Binder replacements at the surface of a bacterial four helix bundle protein

The target is a bacterial four helix bundle protein with this sequence: MQNDKSKFKDEFKRRIYRFALEIIRFIDELPKGNTCKIIGNQLLRSATSIGANIIEASAASSRKDYTNFFNYSLKSANETKFWLALLRDSGKADKDRTNILLKETNEIANILASSILTLKGKR

The starting design is a 66-residue minibinder: MKEKVYKVGNYTVTLYFDEDEPDSEDAERKIVVEGDDGVLELTLEGLTLKEAYELVEAILSVLRKQ

Here is the predicted structure of the unmutated complex.
Amino acid sequence: MQNDKSKFKDEFKRRIYRFALEIIRFIDELPKGNTCKIIGNQLLRSATSIGANIIEASAASSRKDYTNFFNYSLKSANETKFWLALLRDSGKADKDRTNILLKETNEIANILASSILTLKGKR
Amino acid sequence: MKEKVYKVGNYTVTLYFDEDEPDSEDAERKIVVEGDDGVLELTLEGLTLKEAYELVEAILSVLRKQ
Repeated sequence: MQNDKSKFKDEFKRRIYRFALEIIRFIDELPKGNTCKIIGNQLLRSATSIGANIIEASAASSRKDYTNFFNYSLKSANETKFWLALLRDSGKADKDRTNILLKETNEIANILASSILTLKGKR
Repeated sequence: MKEKVYKVGNYTVTLYFDEDEPDSEDAERKIVVEGDDGVLELTLEGLTLKEAYELVEAILSVLRKQ
């Protein structure tokens, strides 16, 4: 039987998974060219790593390891924000669509940062 | 291990690379962007040295507009 805390974690994992699917679609629709290919490959890695690290956290053997996987996920979310901003600000991607993805990335990063503070006893 | 440092406005961009395997896509490369809002380490995967330089130039081009 799933409690409210477990239900929130499952919903968060699903949100991150859907975000990764949106990123993949976004990458597939980027302009052709070497710059978009290079940035797109880095964006794909960082965006999918957000979820991969949260899944790894589920197998953690200690609170320290659990917190470390959340730190890695947050690092990946910050990398994802950088690549998205780079594509927007270089004129390679549609500004409005990219801003929607940036907003979602920021919300995911904020949840991760808040979770880390709680795990460290700072909240 | 080598590093090349670029300064644009309040940003410092550093590329870390190894000269010995410029065509390798498996060689470890990193970009560190330092700015007013902190430090971001970008781990590069699947890039040749030439592609890493192209990525740095794209970053610098955007930062020059800031």

The site lies on the target's helices. One stretch supplies Asn34, Thr35, Ile38, Ile39, Gln42 and Arg45, and another supplies Asn78, Glu79, Phe82, Trp83, Leu86, Asp89 and Ser90. The binder meets them with its third and fourth strands, a loop and its helix. All structures and binding effects described here are computational predictions, not measurements. Each design is made from the running best, initially the starting design, and compared with it.

The first design, p.Glu54Arg/p.Val62Phe, changes the binder's helix. Glu54 hydrogen-bonds to target Asn34 and rests on Ile38, while Val62 lies against target Leu86, Asp89 and Ser90. By the model, this design is far less likely to bind. It cannot be placed reliably on the target, so its contacts are unknown. Charge reversal, crowding by the ring, or both could be responsible.

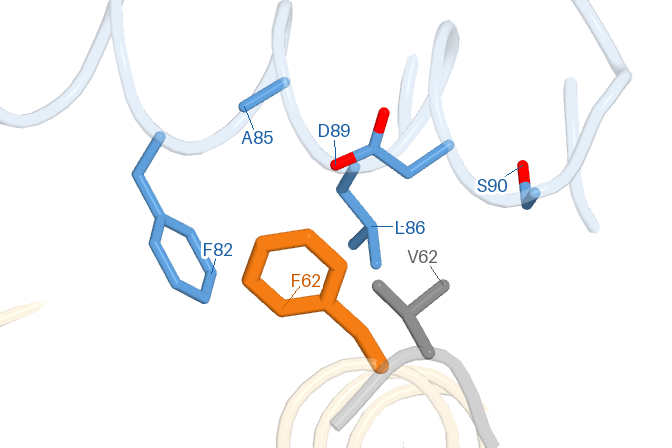
The p.Val62Phe replacement, with the old side chain gray, the new one orange, and target Phe82, Ala85, Leu86, Asp89 and Ser90 blue. Dashes in these pictures mark polar contacts in a single prediction; the text counts only contacts that most of the models share.

In the binder's fourth strand, p.Leu42Ala shortens a side chain that touches target Glu79, Phe82 and Trp83. The modelled interaction gets weaker. Alanine still reaches Glu79 and Trp83 but loses Phe82, suggesting that this position needs enough nonpolar bulk to cover both aromatic rings.

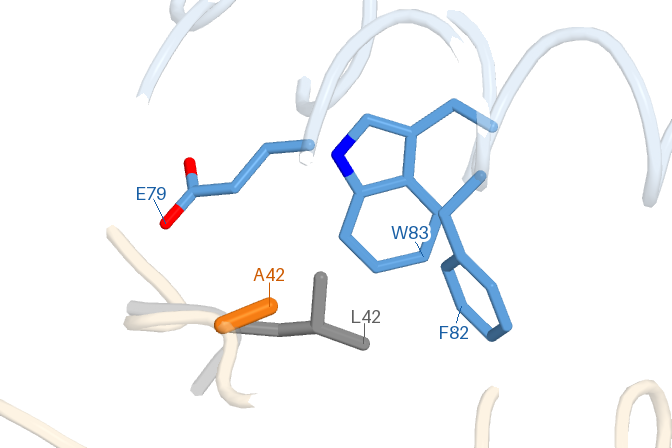
The p.Leu42Ala replacement beside target Glu79, Phe82 and Trp83.

The replacement p.Val62Ala trims the binder's helix where it meets target Leu86, Asp89 and Ser90. This is expected to reduce affinity greatly. Alanine only grazes Leu86, so valine's two methyl groups probably fill space that is costly to leave empty.

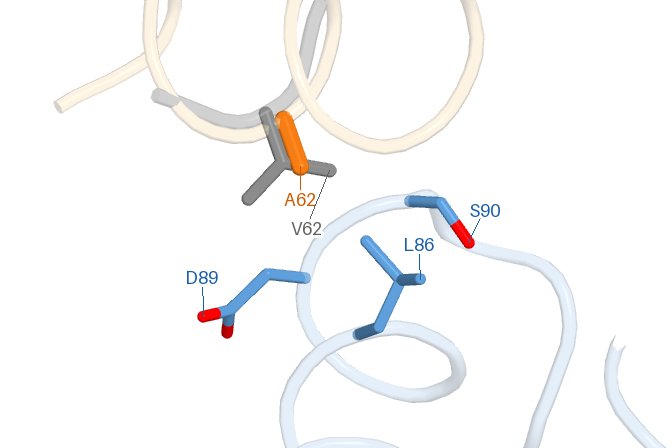
The p.Val62Ala replacement with target Leu86, Asp89 and Ser90.

In the binder's loop, p.Glu45Asn alters a residue that lies against target Arg45 and hydrogen-bonds through its backbone to target Gln42. The modelled interaction becomes much weaker. Asparagine loses the bond and makes only glancing contact with either residue. Its different backbone preferences may shift the loop away from the target.

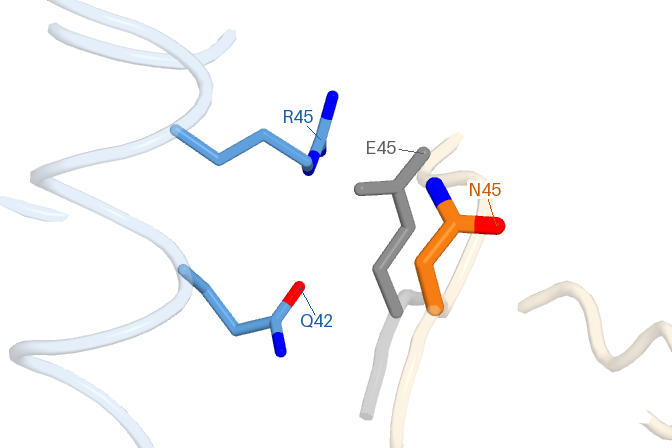
The p.Glu45Asn replacement near target Gln42 and Arg45.

Further along that loop, p.Leu47Ile changes a residue resting on target Ile38 and Gln42. The design is more likely to bind, by the model, and becomes the running best. Isoleucine only brushes those same residues, so the contacts do not explain the gain.

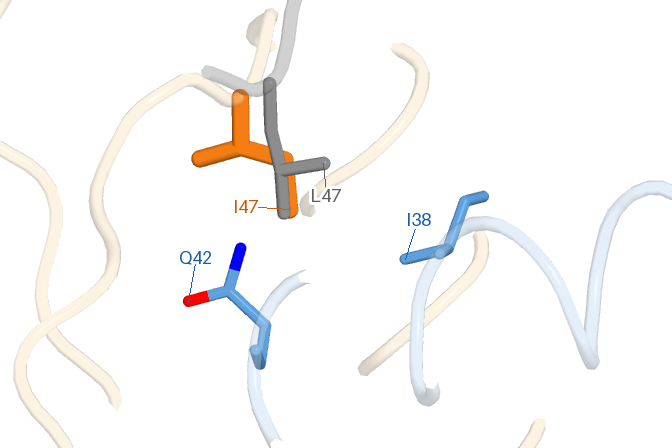
The p.Leu47Ile replacement beside target Ile38 and Gln42.

The same exchange in the binder's helix, p.Leu55Ile, affects a side chain touching target Ile38 and Trp83. It is expected to reduce affinity. Both contacts persist, leaving the cause unclear. Isoleucine branches closer to the backbone than leucine does, which may suit the helix or the local fit less well.

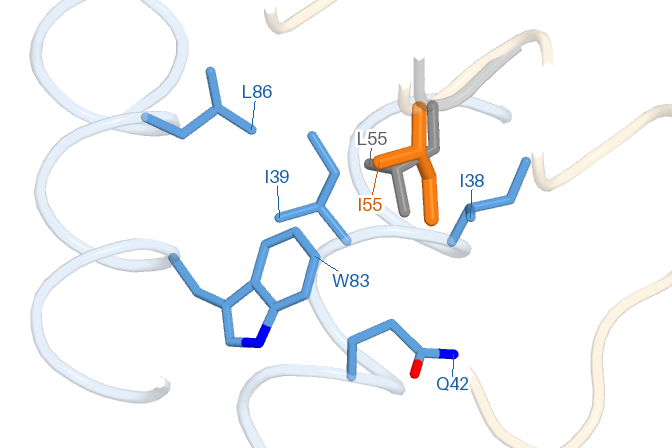
The p.Leu55Ile replacement among target Ile38, Ile39, Gln42, Trp83 and Leu86.

Next comes p.Asp23Glu/p.Glu51Asp. Binder Asp23 sits in a loop without lasting target contact, while Glu51, in the helix, forms a salt bridge with target Lys37 and touches Ile38. The modelled interaction gets stronger, and both replacements join Ile47 in the running best. Glu23 makes no lasting contact either. Asp51 keeps Ile38 and trades the salt bridge for a hydrogen bond to target Asn34. Binder Glu54 now also settles against Asn34 and hydrogen-bonds to both the side chain and backbone of target Thr35. The shorter acid may let this polar network form, though neither replacement is tested alone.

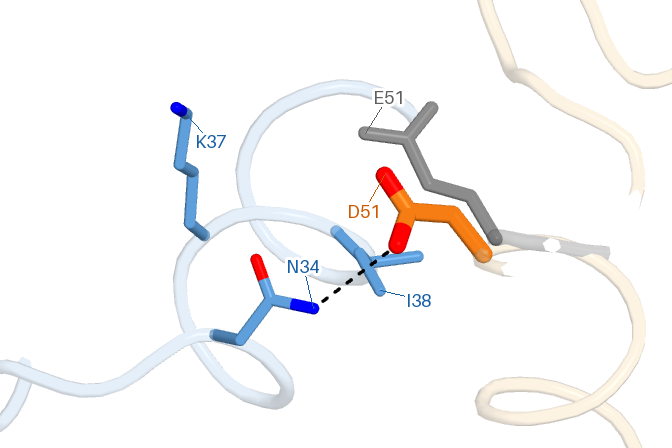
The p.Glu51Asp replacement with target Asn34, Lys37 and Ile38.

On the binder's first strand, p.Lys7Arg changes a residue with no persistent target contact. Predicted affinity is essentially unchanged, and Lys7 stays. Arginine does not engage the target either, although the backbone of binder Glu45 gains a hydrogen bond to target Arg45. Exchanging like charges outside the interface probably matters little.

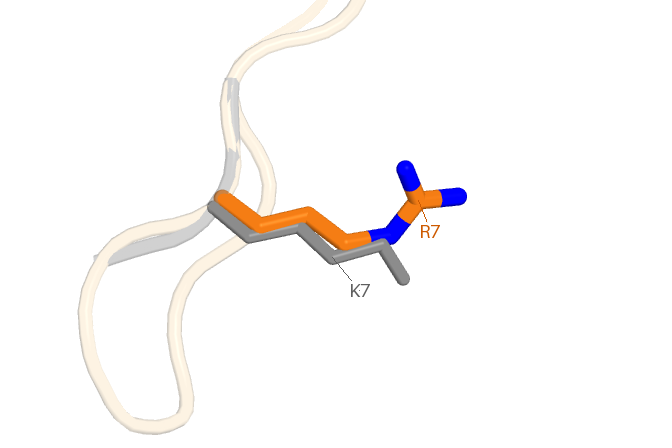
The p.Lys7Arg replacement, with no target residue near enough to draw.

Near the end of the binder's helix, p.Leu63Phe enlarges another residue without lasting target contact. The replacement is expected to enhance affinity and is carried into the running best. The new ring reaches target Phe82, and likely helps by burying more of that aromatic side chain.

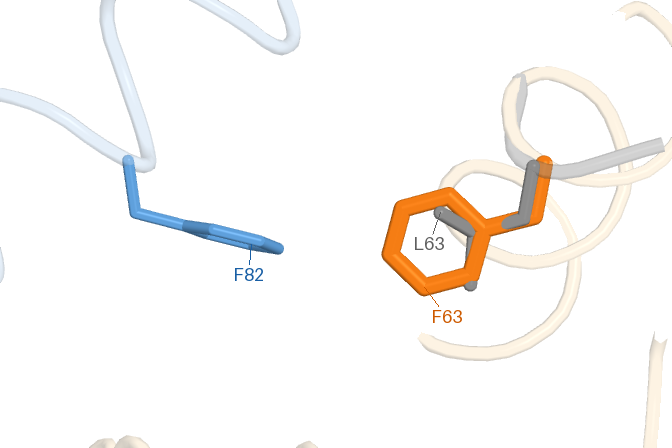
The p.Leu63Phe replacement beside target Phe82.

With p.Leu42Ile, the binder's fourth strand changes where it touches target Glu79, Phe82 and Trp83. By the model, binding is about as likely as before, and Leu42 is retained. Isoleucine keeps all three partners, although binder Thr43 loses a backbone hydrogen bond to Glu79 and binder Phe63 loses contact with Phe82. An aliphatic side chain of the same size appears adequate here.

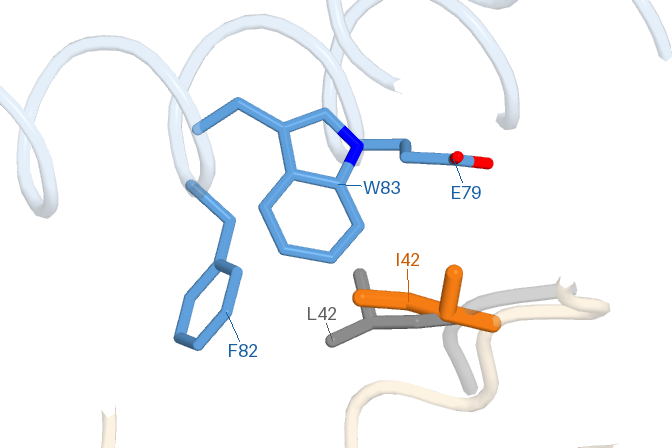
The p.Leu42Ile replacement with target Glu79, Phe82 and Trp83.

In the binder's third strand, p.Val33Arg replaces a valine that leans on target Phe82. The modelled interaction weakens. Arginine hardly meets the ring, and its long, charged side chain is probably a poor substitute for compact nonpolar packing.

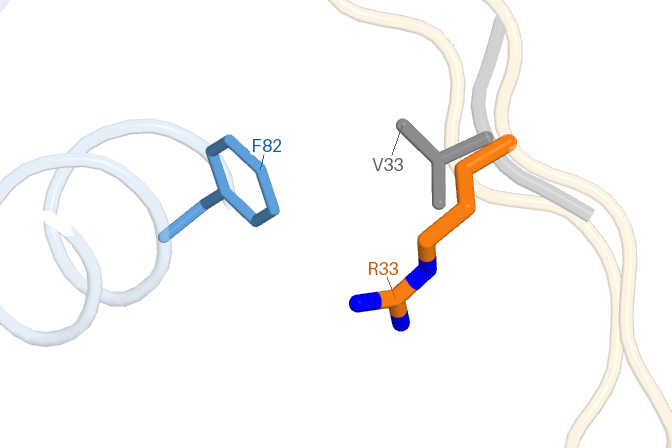
The p.Val33Arg replacement near target Phe82.

The replacement p.Ile59Trp falls where the binder's helix rests on target Phe82 and Leu86. A large reduction in affinity is expected. No dependable bound arrangement emerges, so there are no new contacts to inspect. Tryptophan may simply be too large for the space.

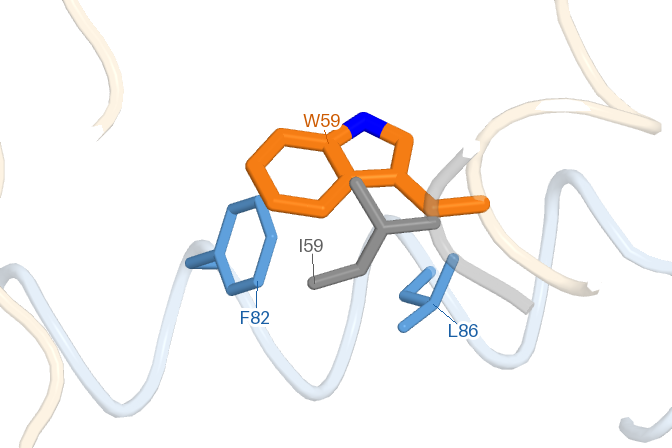
The p.Ile59Trp replacement with target Phe82 and Leu86.

Two binder helix positions change in p.Glu54Leu/p.Ile59Met. Glu54 hydrogen-bonds to target Asn34 and Thr35 and lies against Asn34 and Ile38, while Ile59 touches target Phe82 and Leu86. The model makes this design less likely to bind. Leu54 keeps only Ile38, Met59 retains both partners, and binder Leu55 gains contact with target Ile39. Losing the hydrogen bonds is a plausible cause, but methionine's share cannot be separated.

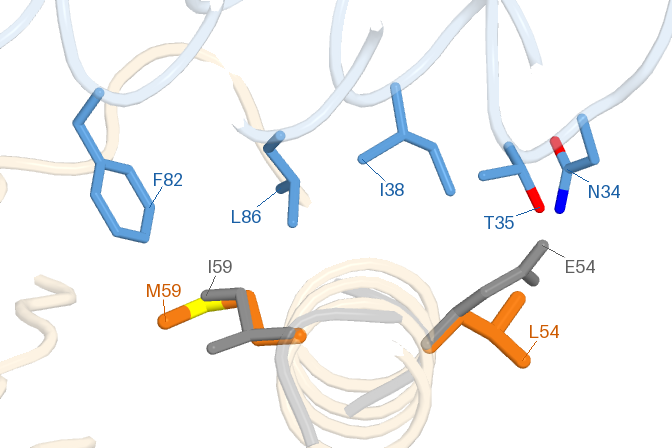
The p.Glu54Leu/p.Ile59Met replacements with target Asn34, Thr35, Ile38, Phe82 and Leu86.

The design p.Leu42His/p.Gly46Gln changes the binder's strand leucine, which covers target Glu79, Phe82 and Trp83, and a loop glycine that just brushes target Arg45. The modelled interaction gets far weaker. His42 keeps the three partners, and Gln46 lies against Arg45 and hydrogen-bonds to it. Binder Thr43 loses its bond to Glu79 and binder Phe63 leaves Phe82, but the same losses are tolerated with p.Leu42Ile. Likelier causes are burial of a polar histidine or loss of glycine's backbone freedom, which this design cannot distinguish.

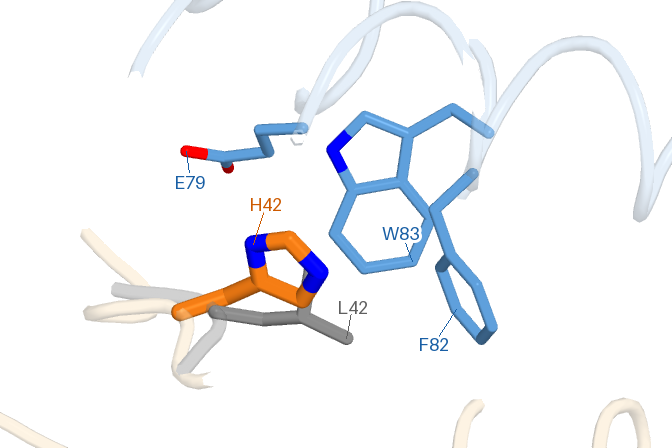
The p.Leu42His replacement beside target Glu79, Phe82 and Trp83.

In p.Leu42Trp/p.Ile47Leu, the same binder strand position over target Glu79, Phe82 and Trp83 takes a large ring, while the loop residue grazing target Ile38 and Gln42 returns to leucine. The pair is expected to reduce affinity. Trp42 keeps all three partners, Leu47 rests on Ile38, and binder Thr43 loses its bond to Glu79. Undoing the earlier gain at position 47 could account for the result, so tryptophan's own effect is uncertain.

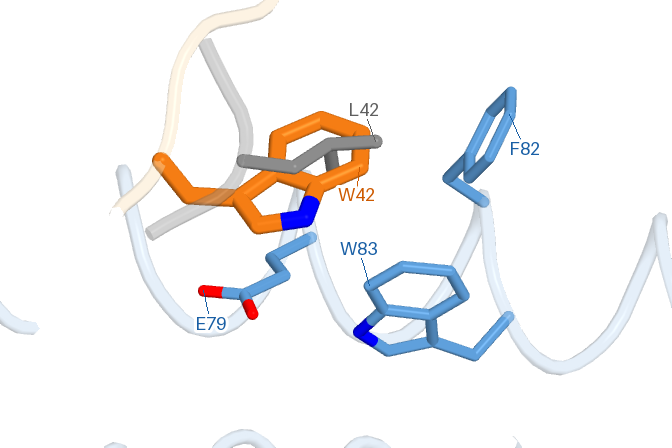
The p.Leu42Trp replacement with target Glu79, Phe82 and Trp83.

In the binder's loop, p.Glu45Ala shortens a residue that now hydrogen-bonds through its backbone to target Gln42 and Arg45 and also lies against Arg45. The modelled interaction holds about steady, and Glu45 stays. Alanine keeps the Gln42 bond and the packing against Arg45, though it loses the bond to Arg45. The negative charge therefore seems dispensable, and the asparagine result more likely reflects a displaced loop.

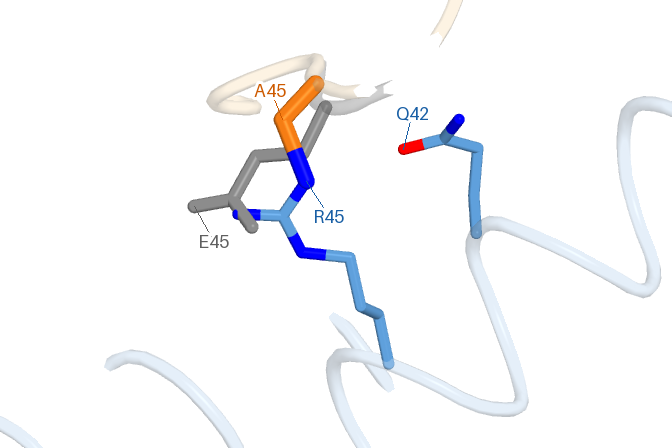
The p.Glu45Ala replacement near target Gln42 and Arg45.

The overall best design carries p.Asp23Glu/p.Leu47Ile/p.Glu51Asp/p.Leu63Phe. By the model, it is far more likely to bind than the starting design, and its interface is predicted with confidence.

Its sequence is: MKEKVYKVGNYTVTLYFDEDEPESEDAERKIVVEGDDGVLELTLEGITLKDAYELVEAILSVFRKQ

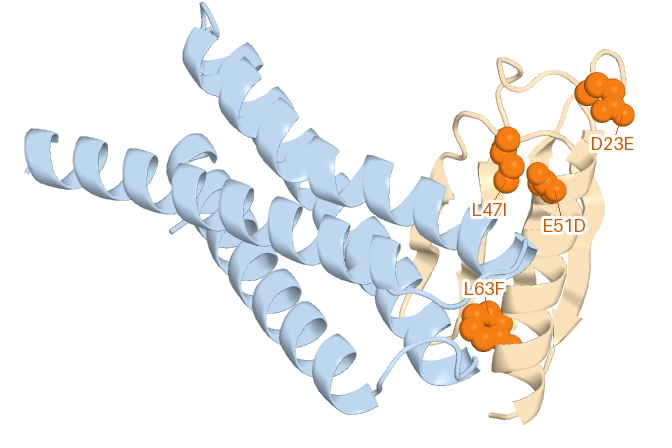
The whole final complex, with the target pale blue, the binder pale orange, and side chains that differ from the start as orange spheres.

The predictions favor a binder that covers target Phe82, Trp83 and Leu86 with closely fitted nonpolar side chains. On the binder, that means valine at 33 and 62, leucine or isoleucine at 42, leucine at 55, isoleucine at 59 and phenylalanine at 63. They disfavor alanine at 42 or 62, arginine at 33, isoleucine at 55 and tryptophan at 59. Histidine at 42 and phenylalanine at 62 are also suspect, though each appears only alongside another replacement.

Around that core, the predictions favor binder Asp51 and Glu54 as hydrogen-bond partners for the target's Asn34 and Thr35 patch, again on evidence from paired replacements. In the binder's loop they prefer isoleucine to leucine at 47. At 45 they favor a residue that preserves the backbone bond to target Gln42, as glutamate and alanine do and asparagine does not.